A tryptophan shares a helix with an arginine and a lysine at this site, setting a broad aromatic ring beside positive charge. The target is a Fido domain-containing protein from a Candidatus Aenigmatarchaeota archaeon, and the binder is an antibody Fv. All structures and binding changes here are predictions from a computational model, not measurements.

Target sequence: MNSEYIISKDQIKWINRKYGGGLRSDAEIESALHLGKGKSAFRKIAYLWRAILVGHPFTDGNKRTALITALTMLKACKIKTGKKVNENLVSGIRKIAGENVTNVNRIERLIRYAVTGD

Starting Fv: VH: QVQLQESGPGLVKPSQTLSLTCTVSGYSITSGGTWNWIRQHPGKGLEWIGYINSSGSTEYNPSLKSRVTISRDTSKNQFSLKLSSVTAADTAVYYCARDTIDSFYWGQGTLVTVSS VL: DVVMTQSPLSLPVTLGQPASISCRSSQSLLKSKAVPGFEWFQQRPGQSPRLLIYGLSDRASGVPDRFSGSGSGTDFTLKISRVEAEDVGVYYCYQDFKLPGTFGQGTKLEIK

Predicted complex (target, then binder):
């Protein structure tokens, strides 16, 4: 199914500005948005998380930007989130950043497990 | 809890440089957020001047960009505004402020009058 | 620049009655139901502004539930369901989704 486009590059940059980051390059974010066209919400988030957490498009606030981007997209898709889901997403973010996880299937699985428990 | 306090001269002569400092307590200016200057003209609305972010990068209102410099001193946890070539139109209450997604903390404001 | 236009600029209200303040942006601020960069501030007489509403409709900490925000595209509304004496002041809409950050002109709320 072709998923509705639910976040823009400019929204992601706006989220990062709130955490004091400066932009190095938005090229990987733009590529991730392109790759995510027509994909599920979880896959779209996975491409963006790879771009943000591994690609480091911002000088600061990449982890927090990745978290808020995911929460924004999940809310727009009416996927329930709460304290436990948020904590699991933070844990996944730290794993991806710490291990430099680039495999998008692994990233998507971390997001899906954080949200659904599966 | 973050607290912000503006300081600087309350009176500046035309053509001189207005210089203000915001002293921040309760949070490091390098740890996140945008650190803003905003002014309010007497009997008029609010105007965003610009910010310095936690990485030291600045953004300025294009209407003021040629006259504005925002800088910081991380050792004192302060950020500062310089506005050059002032005129009476620059008379305003100047606020410093921290902006995040779910909060926006303002200083008390300081009146700067530009007069001969 | 995104121009924010508020109406009315002066709003006399009877205590206990509802109040509504409009803000219109010169460019669309929203591409989805996720809402970045739109805020309402309240400035009581003699005080600094304070945040009332962020993200279009989320109340800031300590803001009573009689305040609500809504809107989409270019049209935004702040509502007060029952005006109290402490609500006197000037209300500003603000956006920083597209730099420069820009404020509306302000709406002065007064008790009749």
């Amino acid at each position: 199914m072709n998923s509705e486009y639910i976040i823009s590059k400019d929204q992601i940059k706006w989220i990062n500005r709130k955490y004091g980051g400066g932009l190095r390059s938005d090229a990987e974010i733009e590529s991730a948005l392109h790759l995510g066209k027509g994909k599920s919400a979880f896959r779209k988030i996975a491409y963006l998380w790879r771009a943000i957490l591994v690609g480091h498009p911002f000088t600061d606030g990449n982890k927090r930007t990745a978290l808020i981007t995911a929460l924004t997209m999940l809310k727009a898709c009416k996927i329930k989130t709460g304290k436990k889901v948020n904590e699991n997403l933070v844990s996944g973010i730290r794993k991806i950043a710490g291990e430099n996880v680039t495999n998008v299937n692994r990233i998507e699985r971390l997001i899906r497990y954080a949200v659904t428990g599966d | 809890q973050v607290q912000l306090q503006e300081s600087g001269p309350g009176l500046v002569k035309p053509s001189q440089t207005l210089s203000l400092t915001c002293t921040v307590s309760g949070y490091s200016i390098t740890s996140g957020g945008t650190w803003n200057w905003i002014r309010q003209h007497p009997g008029k609305g609010l105007e965003w001047i610009g910010y310095i972010n936690s990485s030291g990068s600045t953004e300025y209102n294009p209407s003021l960009k040629s006259r504005v410099t925002i800088s910081r001193d991380t050792s004192k946890n302060q950020f500062s505004l310089k506005l050059s070539s002032v005129t009476a139109a620059d008379t305003a209450v100047y606020y410093c402020a921290r902006d995040t997604i779910d909060s926006f903390y303002w200083g008390q404001g300081t009146l700067v009058t530009v007069s001969s | 620049d995104v121009v924010m236009t508020q109406s009315p600029l002066s709003l006399p209200v009877t205590l206990g009655q509802p109040a509504s303040i409009s803000c219109r942006s010169s460019q669309s601020l929203l591409k989805s139901k996720a809402v970045p960069g739109f805020e309402w501030f309240q400035q009581r007489p003699g005080q600094s502004p304070r945040l009332l509403i962020y993200g279009l409709s989320d109340r800031a900490s300590g803001v009573p539930d009689r305040f609500s925000g809504s809107g989409s595209g270019t049209d935004f509304t702040l509502k007060i369901s029952r005006v109290e004496a402490e609500d006197v002041g000037v209300y500003y809409c603000y956006q920083d989704f597209k730099l420069p950050g820009t404020f509306g002109q302000g709406t002065k709320l007064e008790i009749k």

Heavy and light chain residues carry H: and L:, numbered sequentially along each chain, and target residues have no prefix. Initially, H:Ile101 in CDR-H3 lies against Trp14, Lys18, Tyr19 and Ile68, while H:Asp99 and L:Asp96 form salt bridges with Lys18.

The first mutant is H:Thr34Glu + L:Ala34Ile, in CDR-H1 and CDR-L1. The threonine only grazes Arg17 and Lys18, and the alanine grazes Gln11. The predicted effect is positive, and this becomes the current lead. H:Glu34 forms salt bridges with both basic residues, and L:Ile34 reaches Thr72 and Lys75. Charge pairing and added nonpolar contact could each contribute.

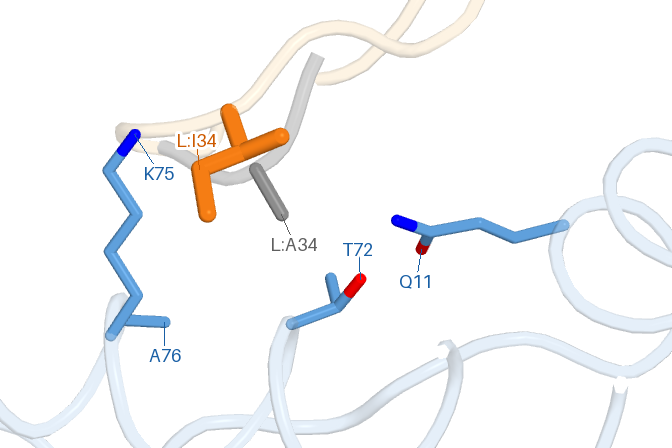
L:Ala34Ile with Gln11, Thr72, Lys75 and Ala76, showing the old side chain in gray, the new in orange and target residues in blue. Only one of the repeated predictions is pictured each time, with dashes for its possible hydrogen bonds; only those that persist from model to model count as bonds in the text.

Next comes H:Gly33Asp + L:Pro36Leu + L:Asp96Lys + L:Leu99Asn. The glycine's backbone bonds to that of Lys18, the proline touches Gln11 and Trp14, the aspartate bonds to Trp14, Arg17 and Lys18, and the leucine rests on Arg17. The combination is predicted to be severely damaging and is dropped. The model finds no reliable binding arrangement. Lysine facing two positive residues is a plausible cause, though not an isolated one.

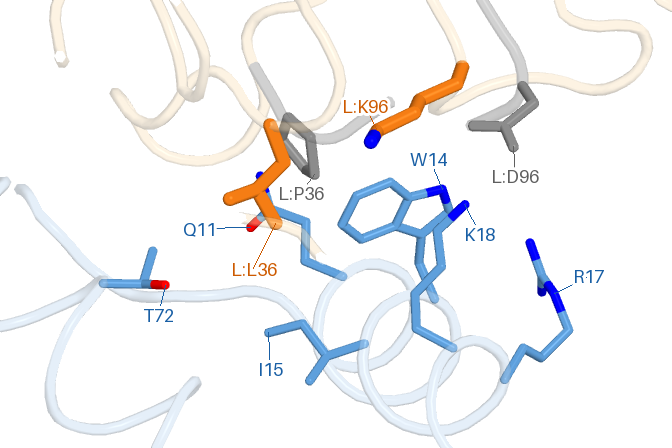
L:Asp96Lys and L:Pro36Leu with Gln11, Trp14, Arg17 and Lys18.

H:Ile101Val + L:Pro36Leu alters residues on either flank of Trp14: the isoleucine also meets Ile15, Lys18, Tyr19 and Ile68, and the proline meets Gln11. This mutant ranks higher and becomes the current lead. Valine keeps the same partners, leucine adds Ile15, and L:Lys31 gains a backbone hydrogen bond to Gln11. The pair probably fits the hydrophobic face more closely.

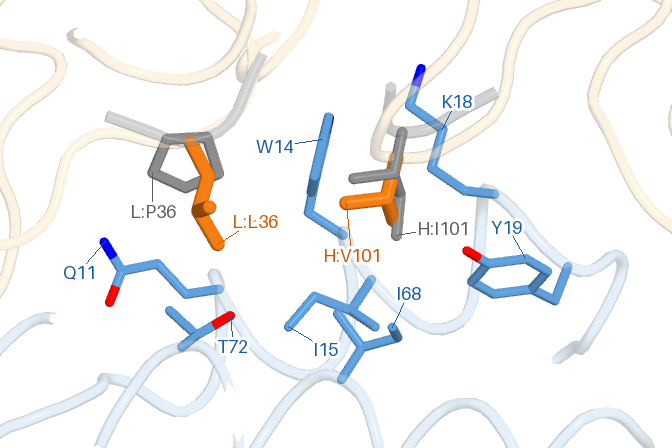
H:Ile101Val and L:Pro36Leu with Trp14, Ile15, Tyr19 and Ile68.

L:Lys31Arg + L:Leu36Pro replaces the lysine at Gln11 and the leucine spanning Gln11, Trp14 and Ile15. The pair is expected to hurt, so the current lead stays. Arginine holds no lasting contact, proline misses Ile15, and L:Ser32 releases Tyr5 and Ile6. This suggests a looser CDR-L1, for which either substitution could be responsible.

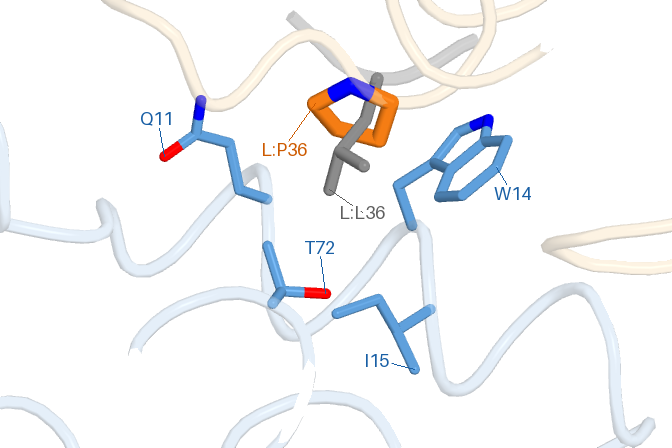
L:Leu36Pro with Gln11, Trp14 and Ile15.

In H:Glu34Ile + L:Phe97Met, the outgoing glutamate pairs with Arg17 and Lys18, and the CDR-L3 phenylalanine covers Asp10, Gln11 and Trp14. Both are predicted to be tolerated together, without displacing the current lead. Methionine covers the same residues, and isoleucine touches Lys18. The glutamate's salt bridges appear dispensable here.

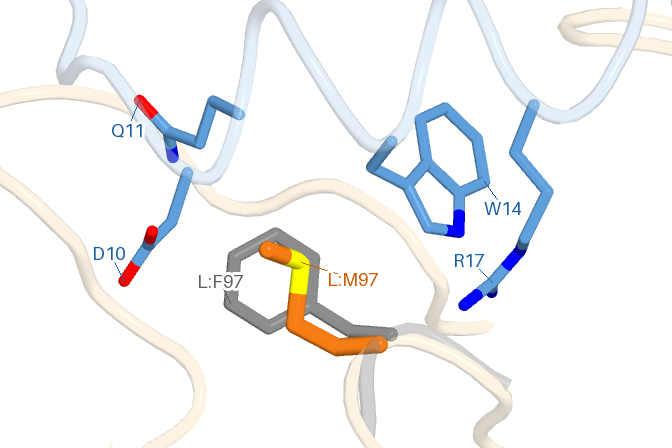
L:Phe97Met with Asp10, Gln11, Trp14 and Arg17.

H:Asn53Lys + L:Asp96His changes a CDR-H2 contact with Gly20 and the CDR-L3 aspartate serving Trp14, Arg17 and Lys18. It is inferior by the score and is set aside. Lysine bonds to the Gly21 backbone, while histidine keeps backbone bonds to Trp14 and Arg17 and hydrogen-bonds to Lys18, without salt bridges. Removing an acid while adding a base may suit this positive patch poorly.

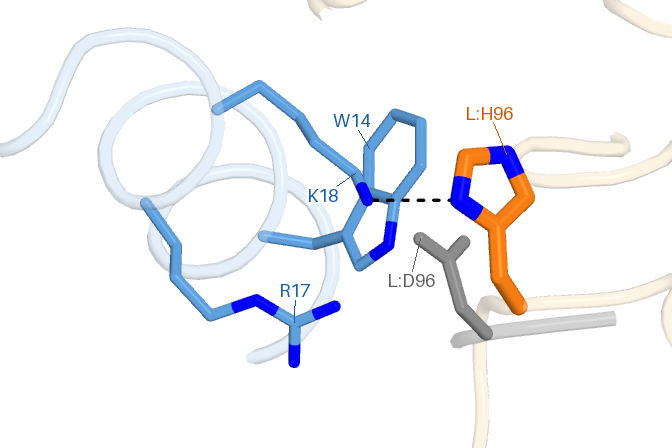
L:Asp96His with Trp14, Arg17 and Lys18.

H:Tyr27Phe + H:Glu34Gln involves a tyrosine that brushes Arg64 and the glutamate bridging Arg17 and Lys18. The predicted effect is neutral, and neither is kept. Phenylalanine makes no persistent contact, while glutamine hydrogen-bonds to both basic residues, apparently an adequate replacement for the charge.

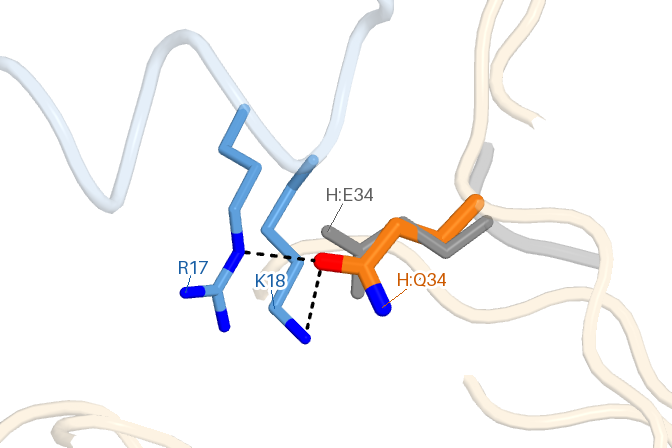
H:Glu34Gln with Arg17 and Lys18.

H:Gly33Ser + H:Glu34Gln changes that same glutamate along with the glycine bonded to the Lys18 backbone. It ranks level with the current lead, which stays. Glutamine again bonds to Arg17 and Lys18, but serine only skims Lys18 and Tyr19, and H:Ser31 loses its backbone bond to Arg64. The contacts do not explain why these losses cost so little.

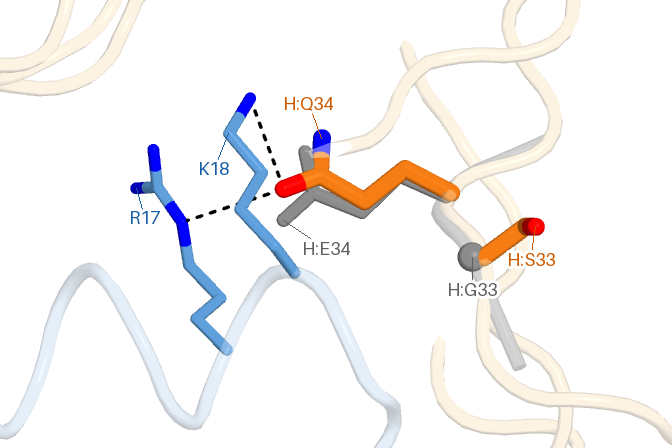
H:Glu34Gln and H:Gly33Ser with Arg17 and Lys18.

L:Ser32Asp + L:Gly37Phe falls within CDR-L1, where the serine lies along Tyr5, Ile6 and Ile7, bonding to the Tyr5 backbone, and the glycine just reaches Trp14. The predicted effect is strongly negative, and the mutant is discarded. Aspartate leaves that stretch for a hydrogen bond to Ser8. Phenylalanine presses against Trp14 and Lys18, while H:Val101 loses Trp14. The ring may crowd out the valine, and a charge may be unwelcome beside the isoleucines.

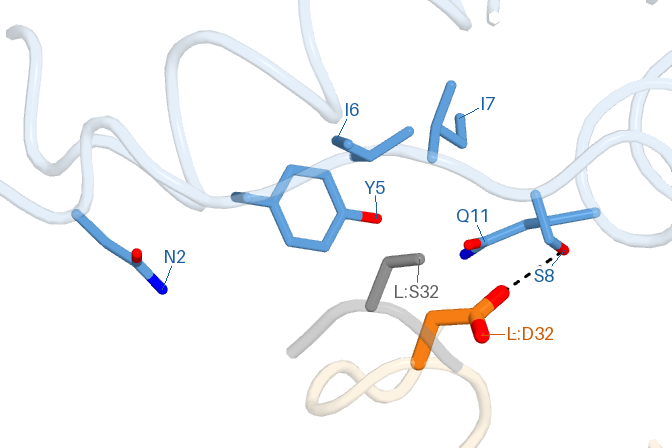
L:Ser32Asp with Tyr5, Ile6, Ile7 and Ser8.

H:Glu34Asp + H:Tyr51Arg shortens the acid facing Arg17 and Lys18 and replaces a CDR-H2 tyrosine resting on Arg17. This is expected neither to help nor to hurt, and is not carried forward. Aspartate preserves the salt bridges. Arginine brings like charge near both residues, perhaps offset by new hydrogen bonds from H:Ser57 to Arg17.

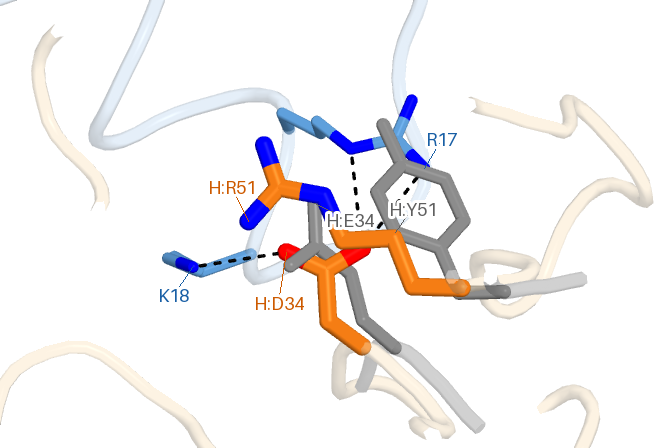
H:Glu34Asp and H:Tyr51Arg with Arg17 and Lys18.

H:Ser31Ala + H:Ser54Pro exchanges a serine whose backbone bonds to Arg64 and another that lightly touches Tyr19 and Gly20. The mutant is equivalent by the score, leaving the current lead unchanged. Alanine keeps the bond, which needs no side chain. Proline settles against Tyr19 and Gly20, but H:Ser55 loses its bond to Gly20, possibly an even trade.

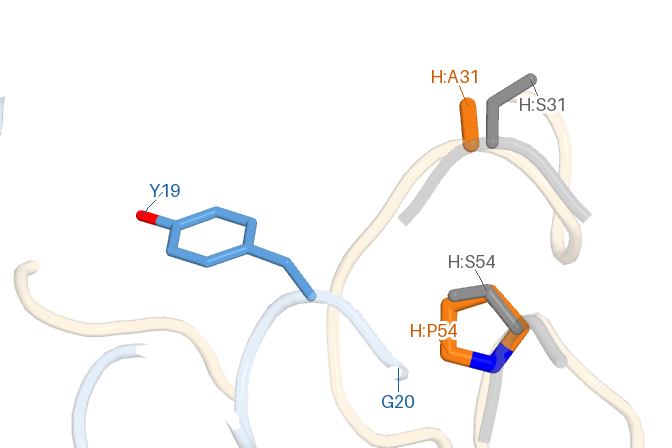
H:Ser54Pro and H:Ser31Ala with Tyr19 and Gly20.

In H:Tyr51Gln + H:Thr100Phe + L:Ile34Thr + L:Asp96Gln, the tyrosine touches Arg17 and the threonine Tyr19. The isoleucine now spans Ile6, Ile7, Thr72 and Ala76, and the aspartate holds Trp14, Arg17 and Lys18. The set is predicted to be tolerated but is not adopted. H:Gln51 disengages, and L:Thr34 retains only a backbone bond to Gln11. H:Phe100 covers Lys18 and Tyr19, and L:Gln96 hydrogen-bonds to all the aspartate's partners. These contacts may compensate for the lost packing and salt bridges.

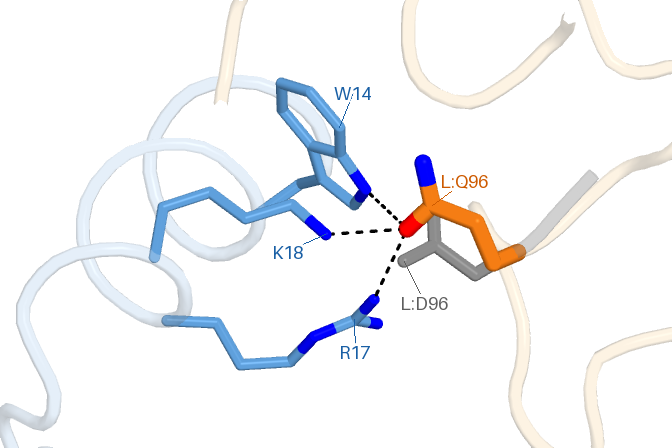
L:Asp96Gln with Trp14, Arg17 and Lys18.

H:Glu34Leu + H:Val101Phe + L:Ser32Thr + L:Leu99Arg replaces the acid at Arg17 and Lys18, the valine on the Trp14 face, the serine along Tyr5 to Ile7, and the leucine on Arg17. The ranking hardly moves, and the current lead stands. H:Leu34 touches Lys18, and phenylalanine keeps the valine's partners except Lys18. Threonine adds hydrogen bonds to the Ile6 backbone and Gln11, which may balance the new arginine's repulsion from Arg17.

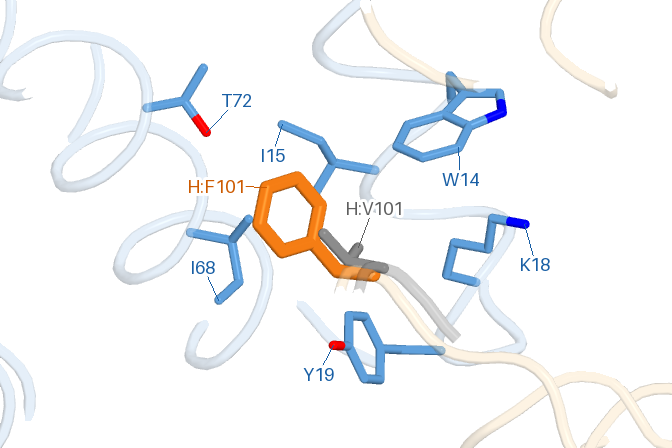
H:Val101Phe with Trp14, Ile15, Tyr19 and Ile68.

Among the residues changed by H:Ser57Asn + H:Asp99Ser + H:Asp102Tyr + L:Lys98His, only H:Asp99 has a steady partner, its salt bridge to Lys18. The combination is predicted to be advantageous and becomes the current lead. Serine hydrogen-bonds to Lys18, tyrosine reaches Ile68, and H:Val101 gains a backbone bond to Tyr19. Asparagine and histidine make no lasting contact. Wider hydrophobic coverage by CDR-H3 is a likely reason, though no substitution is tested alone.

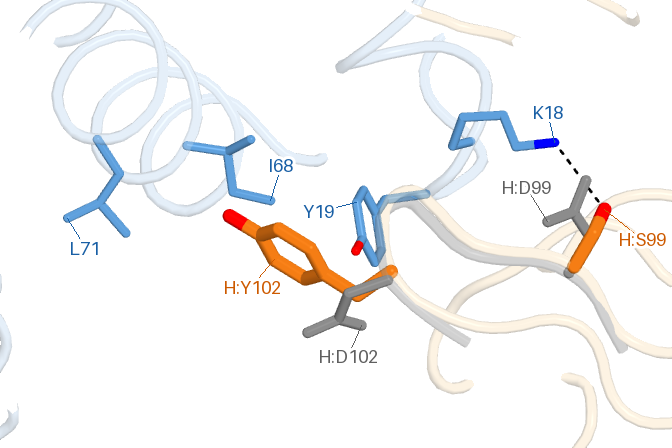
H:Asp99Ser and H:Asp102Tyr with Lys18, Tyr19, Ile68 and Leu71.

H:Glu34Asp + H:Tyr51Glu + H:Thr100Tyr + L:Asp58Gln changes the glutamate bridging Arg17 and Lys18, a tyrosine now only grazing Arg17, the threonine on Tyr19, and a CDR-L2 aspartate paired with Lys75. It ranks far lower and is dropped. H:Asp34 bridges only Lys18, H:Glu51 scarcely reaches Arg17, and glutamine leaves Lys75. H:Tyr100 bonds to Tyr19, but H:Val101 loses that residue. A shifted CDR-H3 and lost salt bridges may share the cost, although aspartate at H:34 and an aromatic at H:100 are each tolerated in earlier mutants.

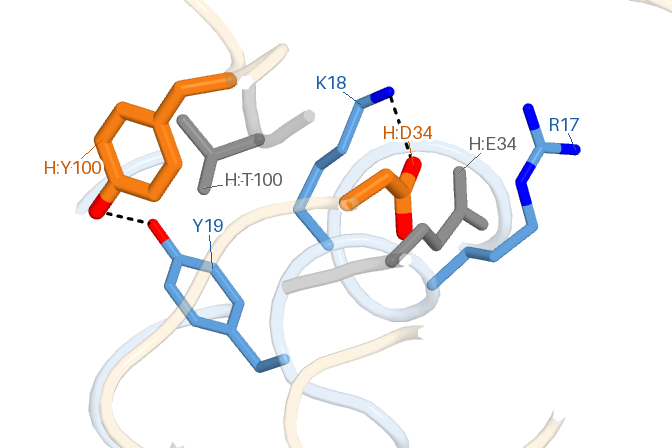
H:Thr100Tyr and H:Glu34Asp with Arg17, Lys18 and Tyr19.

The best design overall carries H:Thr34Glu + H:Ser57Asn + H:Asp99Ser + H:Ile101Val + H:Asp102Tyr + L:Ala34Ile + L:Pro36Leu + L:Lys98His. It ranks far higher than the start, with a confidently predicted interface.

Final Fv: VH: QVQLQESGPGLVKPSQTLSLTCTVSGYSITSGGEWNWIRQHPGKGLEWIGYINSSGNTEYNPSLKSRVTISRDTSKNQFSLKLSSVTAADTAVYYCARSTVYSFYWGQGTLVTVSS VL: DVVMTQSPLSLPVTLGQPASISCRSSQSLLKSKIVLGFEWFQQRPGQSPRLLIYGLSDRASGVPDRFSGSGSGTDFTLKISRVEAEDVGVYYCYQDFHLPGTFGQGTKLEIK

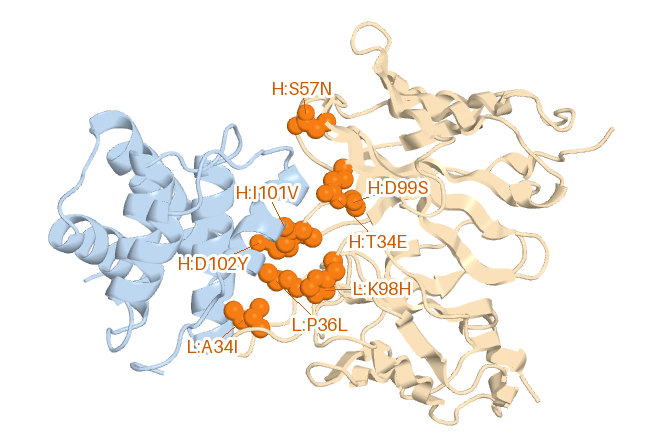
The final complex, with the target in pale blue, the binder in pale orange and side chains that differ from the start as orange spheres.

The predictions favor nonpolar coverage of Trp14, Ile15, Tyr19 and Ile68, supplied by H:Val101, H:Tyr102 and L:Leu36, with phenylalanine or methionine at L:97. CDR-L1 extends the interface through L:Ile34 against Ile6, Ile7, Thr72 and Ala76, a small hydroxyl side chain at L:32, and L:Lys31 at Gln11.

Around Arg17 and Lys18, they favor hydrogen-bond acceptors without requiring every salt bridge: aspartate or glutamine serves at L:96, serine serves at H:99, and H:34 accepts acidic, amide and aliphatic residues. L:Asp58 at Lys75 is worth retaining.

The substitutions to be wary of, each seen only in combination, are lysine or histidine at L:96, aspartate at L:32, a bulky ring at L:37, a return to proline at L:36, and changes that pull H:Val101 away from Trp14 or Tyr19.